# Mutating a nanobody against the repressor YtrA

YtrA is a helix-turn-helix transcriptional repressor from Bacillota. The site considered here is mostly helical, with an adjoining loop, and mixes hydrophobic side chains with charged and polar ones.

Target sequence: MEKINFDPKFPIYLQVMEAIRKDILAGRLKPGDKVPSVRELASQLGVNPNTIQKALSELEREGLLESARTSGRFVKENSEATRQALESACHQLSERYVQDMLDLGLKLEDISAYLLAYLKTRS

Starting nanobody (VHH) sequence: EVQLVESGGGLVQPGRSLTLSCAASGFAIRYFGTGWYRQAPGKQRELVAAILGSTTYYADSVKGRFTISRDNAKNSIYLQMNSLRPEDTALYYCAAFDVYVNFANYWGQGTQVTVSS

Residues are numbered sequentially along each chain, not by an antibody scheme. All structures and binding effects described here are computed rather than measured.

In the starting model, the binder's CDR1 loop lies against target E87, S88, H91, Q92 and E95. CDR2 reaches from the target's hydrophobic patch of F10, P11, Y13 and L14 to its charged E58, R61 and E62, while CDR3 meets target F10, Q15, E18, K22 and A89. Each trial mutates the best design so far, called the working design, and is compared with it.

## Trial 1: F32Y, L52D, V99I and A104T

With F32Y, L52D, V99I and A104T, predicted affinity is lower. Beforehand, binder F32 rests on target Q92 and E95, L52 on target F10 and L14, and V99 on target E18, while A104 has no stable contact. The variant cannot be placed reliably, so its contacts are unknown. Aspartate beside a hydrophobic patch is a plausible cost, but the trial does not isolate it.

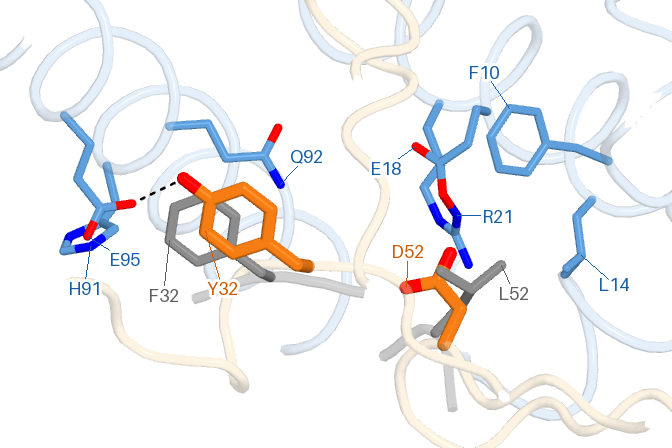
L52D and F32Y near target F10, L14, Q92 and E95, with old side chains gray, new ones orange and target residues blue. These views use one predicted model apiece and draw its polar contacts as dashes; the text follows the consensus of the predictions, so the two can differ.

## Trial 2: Y57H

Y57H leaves predicted affinity about the same and is not kept. The tyrosine lies against target P11, Y13 and L14; histidine keeps the first two and hydrogen-bonds to Y13. The pose shifts, bringing binder A50 onto target F10 and P11 but costing, among other contacts, binder Y31's backbone hydrogen bond to target Q92. Gains and losses may cancel.

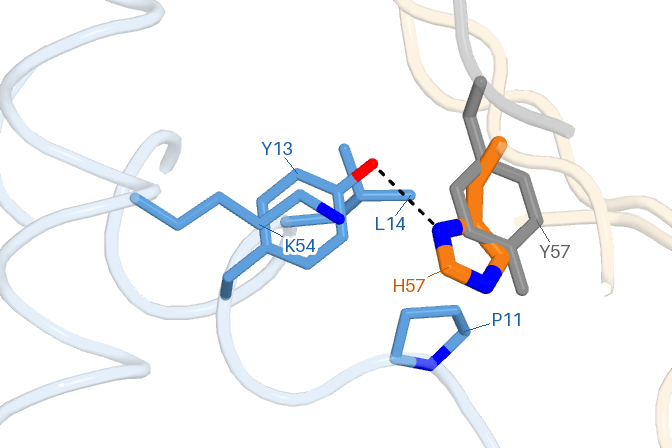
Y57H beside target P11, Y13 and L14.

## Trial 3: L52G

The L52G variant is predicted to bind worse. Leucine contacts target F10 and L14, whereas glycine has no side chain to offer, and no dependable pose emerges. This suggests that the patch needs nonpolar bulk from position 52.

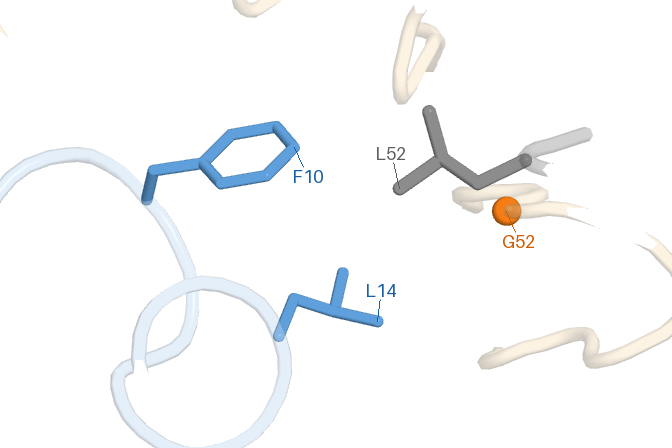
L52G beside target F10 and L14.

## Trial 4: F32Y, S54G, V99T and N102P

Together, F32Y, S54G, V99T and N102P come out level in the prediction, so the starting sequence remains the working design. Binder Y32 stays on target Q92 and exchanges packing against E95 for a hydrogen bond. The backbone hydrogen bond from binder position 54 moves from target R61 to E62. Binder T99 trades valine's contact with target E18 for hydrogen bonds to Q92, and position 102 remains without a stable partner. New polar contacts need not bring a net gain, perhaps because they replace bonds to water.

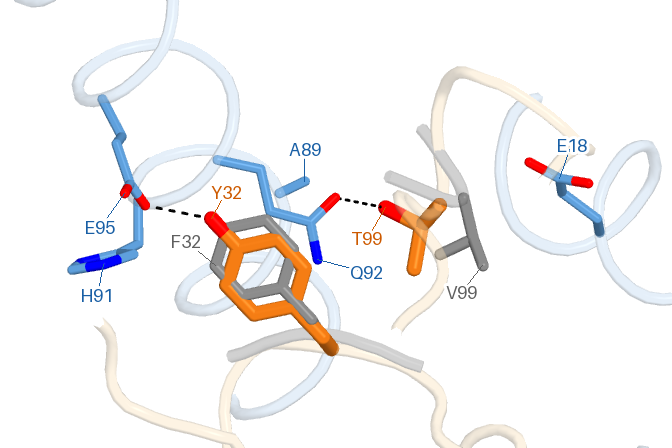
V99T and F32Y among target E18, Q92 and E95.

## Trial 5: L52I

L52I is predicted to boost binding and enters the working design. Leucine touches target F10 and L14, but isoleucine touches only F10, so the contacts alone do not explain the gain. Read alongside the glycine and aspartate variants, it suggests that a hydrophobic side chain belongs here and that isoleucine's shape fits better.

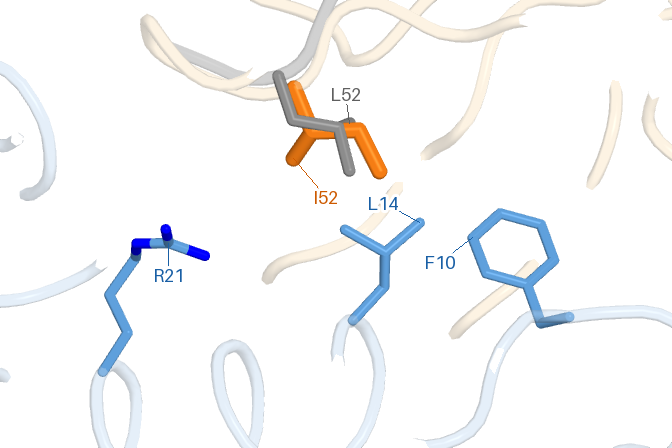
L52I near target F10, L14 and R21.

## Trial 6: S54T

Predicted binding is essentially unchanged by S54T, and serine stays. Its backbone hydrogen bond to target R61 gives way to a glancing contact between threonine and target E62, suggesting that this bond contributes little here.

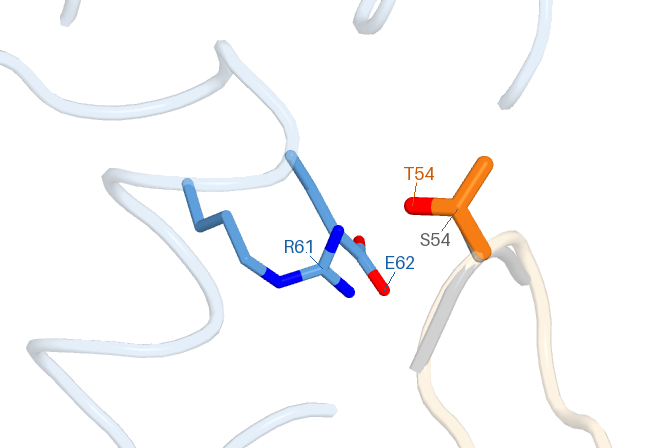
S54T beside target R61 and E62.

## Trial 7: Y31N, T55N, Y57F and V99N

The combination of Y31N, T55N, Y57F and V99N comes out far behind in the prediction. In the working design, binder Y31 lies across target E87, S88 and H91, and binder T55 touches target M17 and hydrogen-bonds to E58 and E62. Binder Y57 covers target P11, Y13 and L14, while binder V99 meets target E18. The variant has no trustworthy pose. Several parts of the interface change at once, so no single mutation can be blamed.

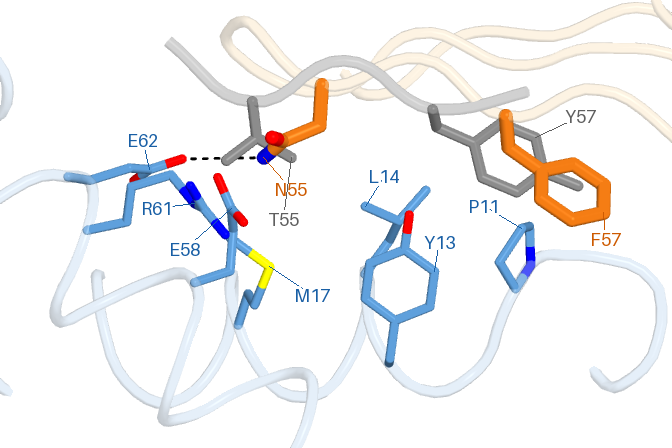
T55N and Y57F among target Y13, L14, M17, E58 and E62.

## Trial 8: N102G

N102G is predicted to diminish binding. The asparagine only grazes target R96, and the variant cannot be positioned with confidence, so contacts offer little explanation. Glycine may make CDR3 too flexible to hold its binding shape.

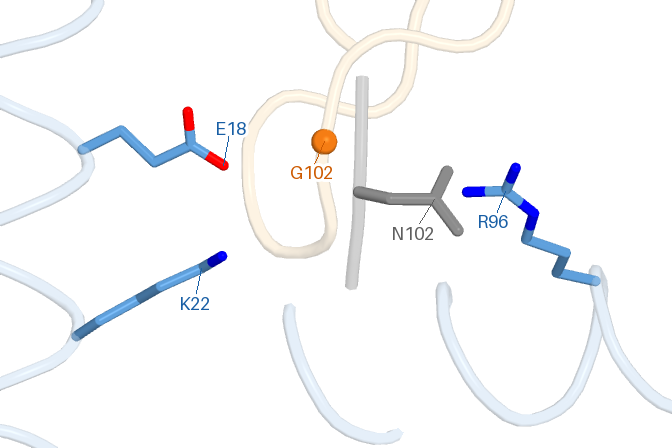
N102G with target E18, K22 and R96.

## Trial 9: Y31T

Predicted affinity is far lower with Y31T. The tyrosine spreads over target E87, S88 and H91 while its backbone hydrogen-bonds to Q92; with threonine, no reliable pose is found. A short side chain probably cannot replace the broad ring against this helix, which also fits the loss in trial 7, where asparagine occupies the position.

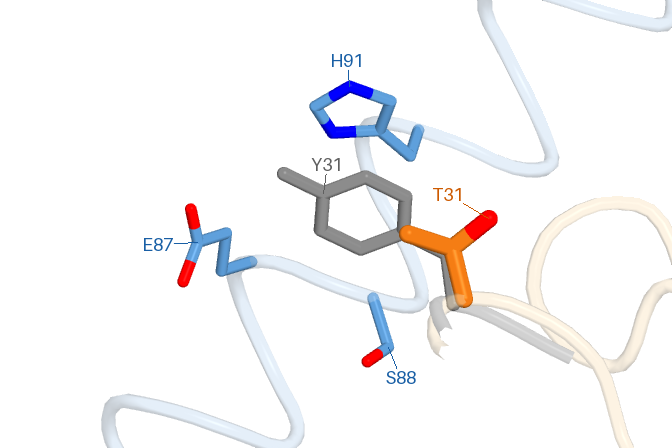
Y31T, laid onto the earlier design's pose, beside target E87, S88 and H91.

## Trial 10: G53S

G53S scores above the working design in the prediction and is carried forward. Glycine brushes target E62, and serine lightly touches both R21 and E62. Elsewhere, binder D98 gains contact with target Q92. The local contacts are so light that the benefit may come instead from a steadier CDR2 backbone.

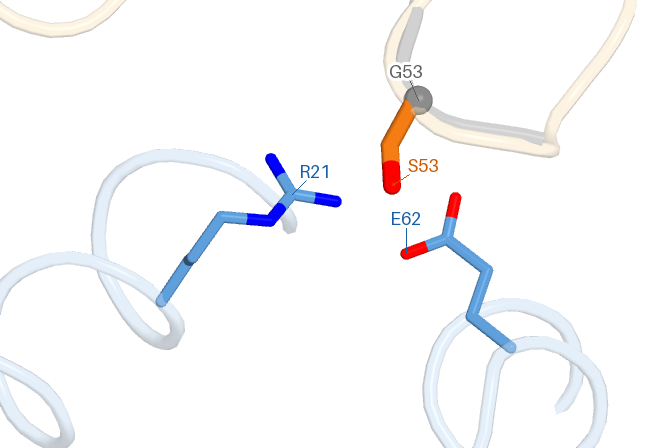
G53S near target R21 and E62.

## Trial 11: D98N

With D98N, the nanobody is predicted to bind better, and the mutation is kept. Asparagine retains aspartate's contact with target Q92 and adds a hydrogen bond to that residue's backbone. An amide can donate a hydrogen bond where a carboxylate cannot, and removing a negative charge near target E95 may also help. Nearby, binder V99 gains a backbone hydrogen bond to target K22 and binder V101 meets target R96, although binder Y100 loses its backbone bond to Q92.

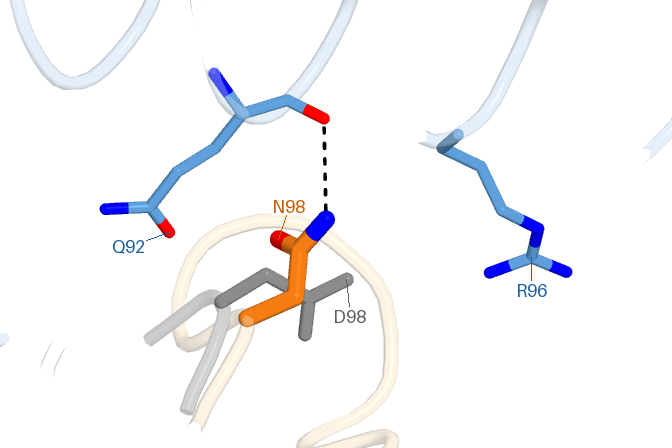
D98N beside target Q92 and R96.

## Trial 12: S53G, Y57H, N98Y and V99I

S53G, Y57H, N98Y and V99I together make little difference to predicted affinity, and none is retained. Binder G53 loses serine's light touch on target R21, while binder H57 keeps tyrosine's partners and adds a hydrogen bond to target Y13. Binder Y98 gives up the bond to the target backbone but lies against Q92 and R96 and hydrogen-bonds to E95. Binder I99 only skims valine's partners, target E18, K22 and Q92. Favorable and unfavorable changes may be masking each other.

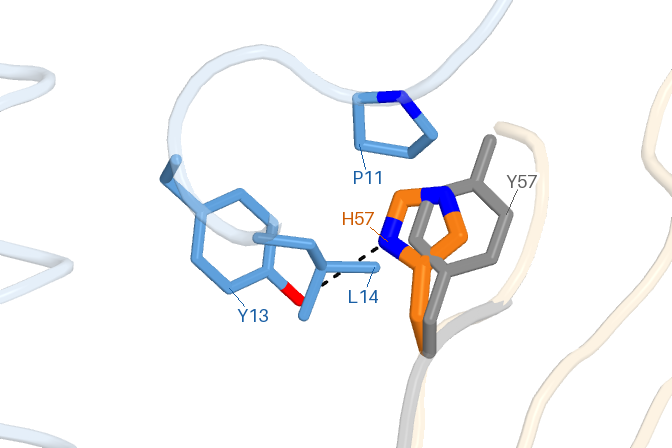
Y57H against target P11, Y13 and L14.

## Trial 13: S54T

On the current working design, S54T gives about the same predicted affinity and is set aside. Threonine preserves the backbone hydrogen bond to target R61 and adds one through its side chain, but binder T55 loses its backbone bond to target E62. The exchange appears roughly even.

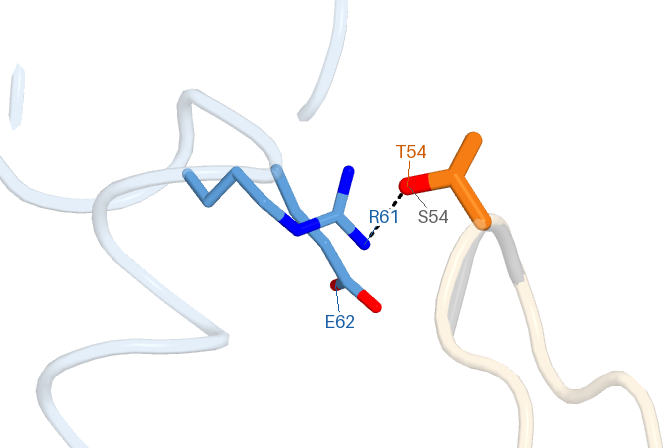
S54T with target R61 and E62.

## Trial 14: V101I

V101I is predicted to bind about as well as the working design, which keeps valine. Both side chains rest on target R96, and the larger isoleucine also reaches target L93. That extra nonpolar contact seems to add little.

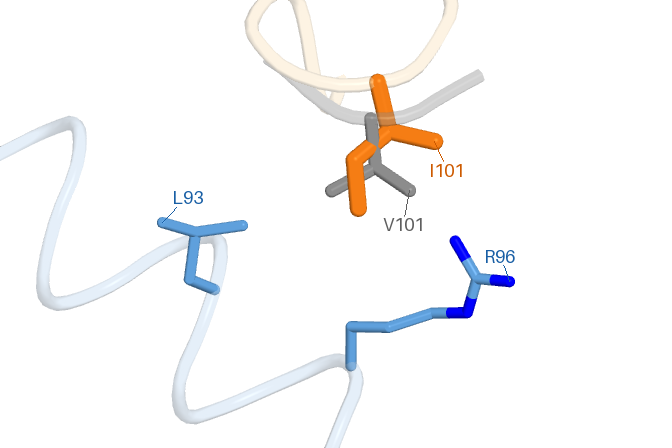
V101I beside target L93 and R96.

## Trial 15: N102D

N102D has no clear effect on predicted binding and is not adopted. Aspartate might be expected to pair with target R96, which asparagine grazes, but it forms no lasting contact. Binder Y100 also loses touch with target L25. A nearby opposite charge does not guarantee a salt bridge.

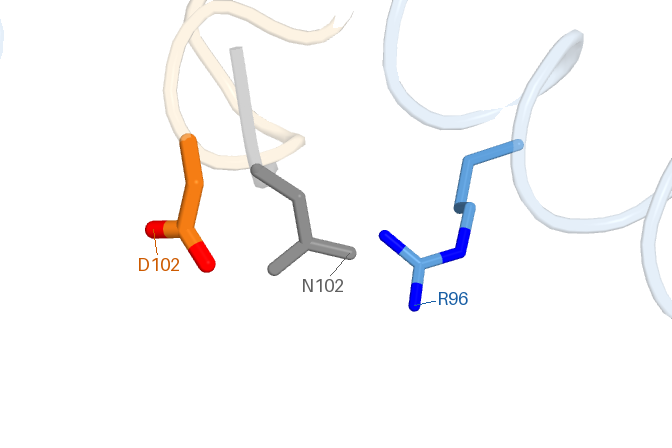
N102D near target R96.

## Trial 16: Y57W

In the prediction, Y57W scores below the working design. Tryptophan covers target P11, Y13 and L14 just as tyrosine does, but binder T55 loses its backbone hydrogen bond to target E62. That loss is tolerated in trial 13, so it may not be the whole cause; the bulkier ring may fit the patch less well.

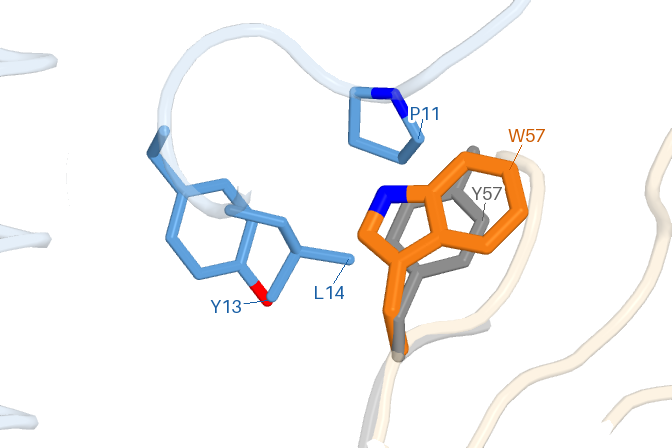
Y57W against target P11, Y13 and L14.

## Trial 17: I29V, S54T, F97I and N102D

Predicted affinity is higher with I29V, S54T, F97I and N102D, and all four join the working design. Binder I97 contacts target F10 as phenylalanine does, and binder T54 keeps the backbone bond to target R61. Position 29 has no stable target contact before or after, and D102 loses a faint one with target R96. These contacts do not explain the gain. Since S54T and N102D are each neutral alone, it may come from I29V, F97I or a combined effect.

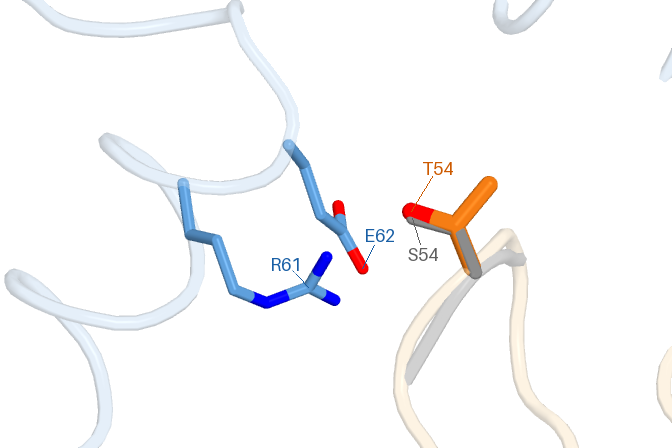
S54T next to target R61 and E62.

## Trial 18: N98I

N98I comes out about even in the prediction, so asparagine stays. Isoleucine loses the hydrogen bond to the backbone of target Q92 and only brushes Q92 and R96. Among other shifts, binder Y100 gains backbone bonds to target K22 and Q92, while binder Y106 loses its bond to target E95. This tolerance suggests that shedding aspartate's charge matters more than asparagine's particular bond.

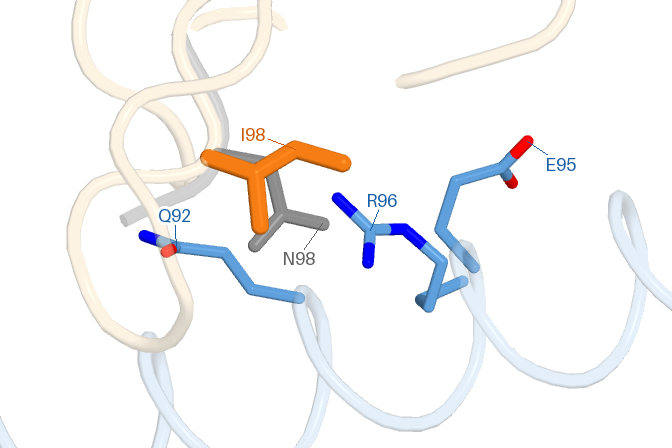
N98I among target Q92, E95 and R96.

## The resulting design

The best design is that of trial 17, carrying I29V, L52I, G53S, S54T, F97I, D98N and N102D. It is predicted to bind far better than the starting nanobody, and its interface is modelled with moderate confidence.

Final sequence: EVQLVESGGGLVQPGRSLTLSCAASGFAVRYFGTGWYRQAPGKQRELVAAIISTTTYYADSVKGRFTISRDNAKNSIYLQMNSLRPEDTALYYCAAINVYVDFANYWGQGTQVTVSS

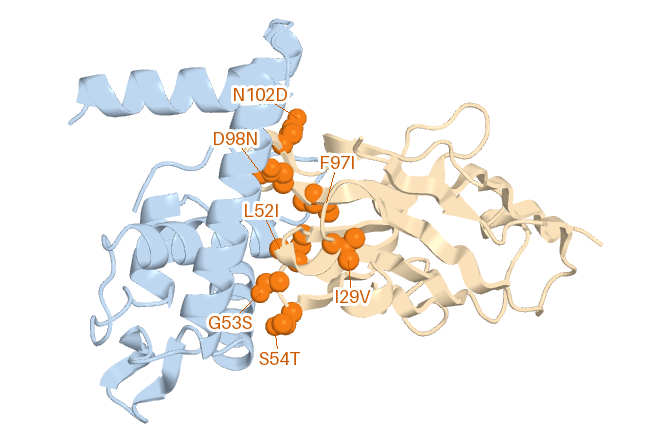
The whole final complex, with the target pale blue, the binder pale orange and side chains that differ from the start as orange spheres.

## What YtrA wants from a binder

At the target's hydrophobic patch, the predictions favor side chains of fitting shape: isoleucine at binder position 52 against target F10, and a single ring, tyrosine or histidine, at 57 against target P11 and Y13. Binder L47, I97 and F103 also surround F10, though their separate contributions are untested.

Along the target helix bearing E87 to R96, the predictions favor tyrosine at binder position 31 and an uncharged residue, such as asparagine, at 98. Near target E62 they favor serine over glycine at binder position 53. Binder T55 hydrogen-bonds to target E58, R61 and E62, and binder Y100 lies against target K22, A89 and L93; both look worth preserving, although neither is mutated alone.

Binder positions 54, 101 and 102 tolerate conservative changes. The predictions argue against a short polar side chain at 31, glycine at 52 or 102, tryptophan at 57 and, less certainly, aspartate at 52.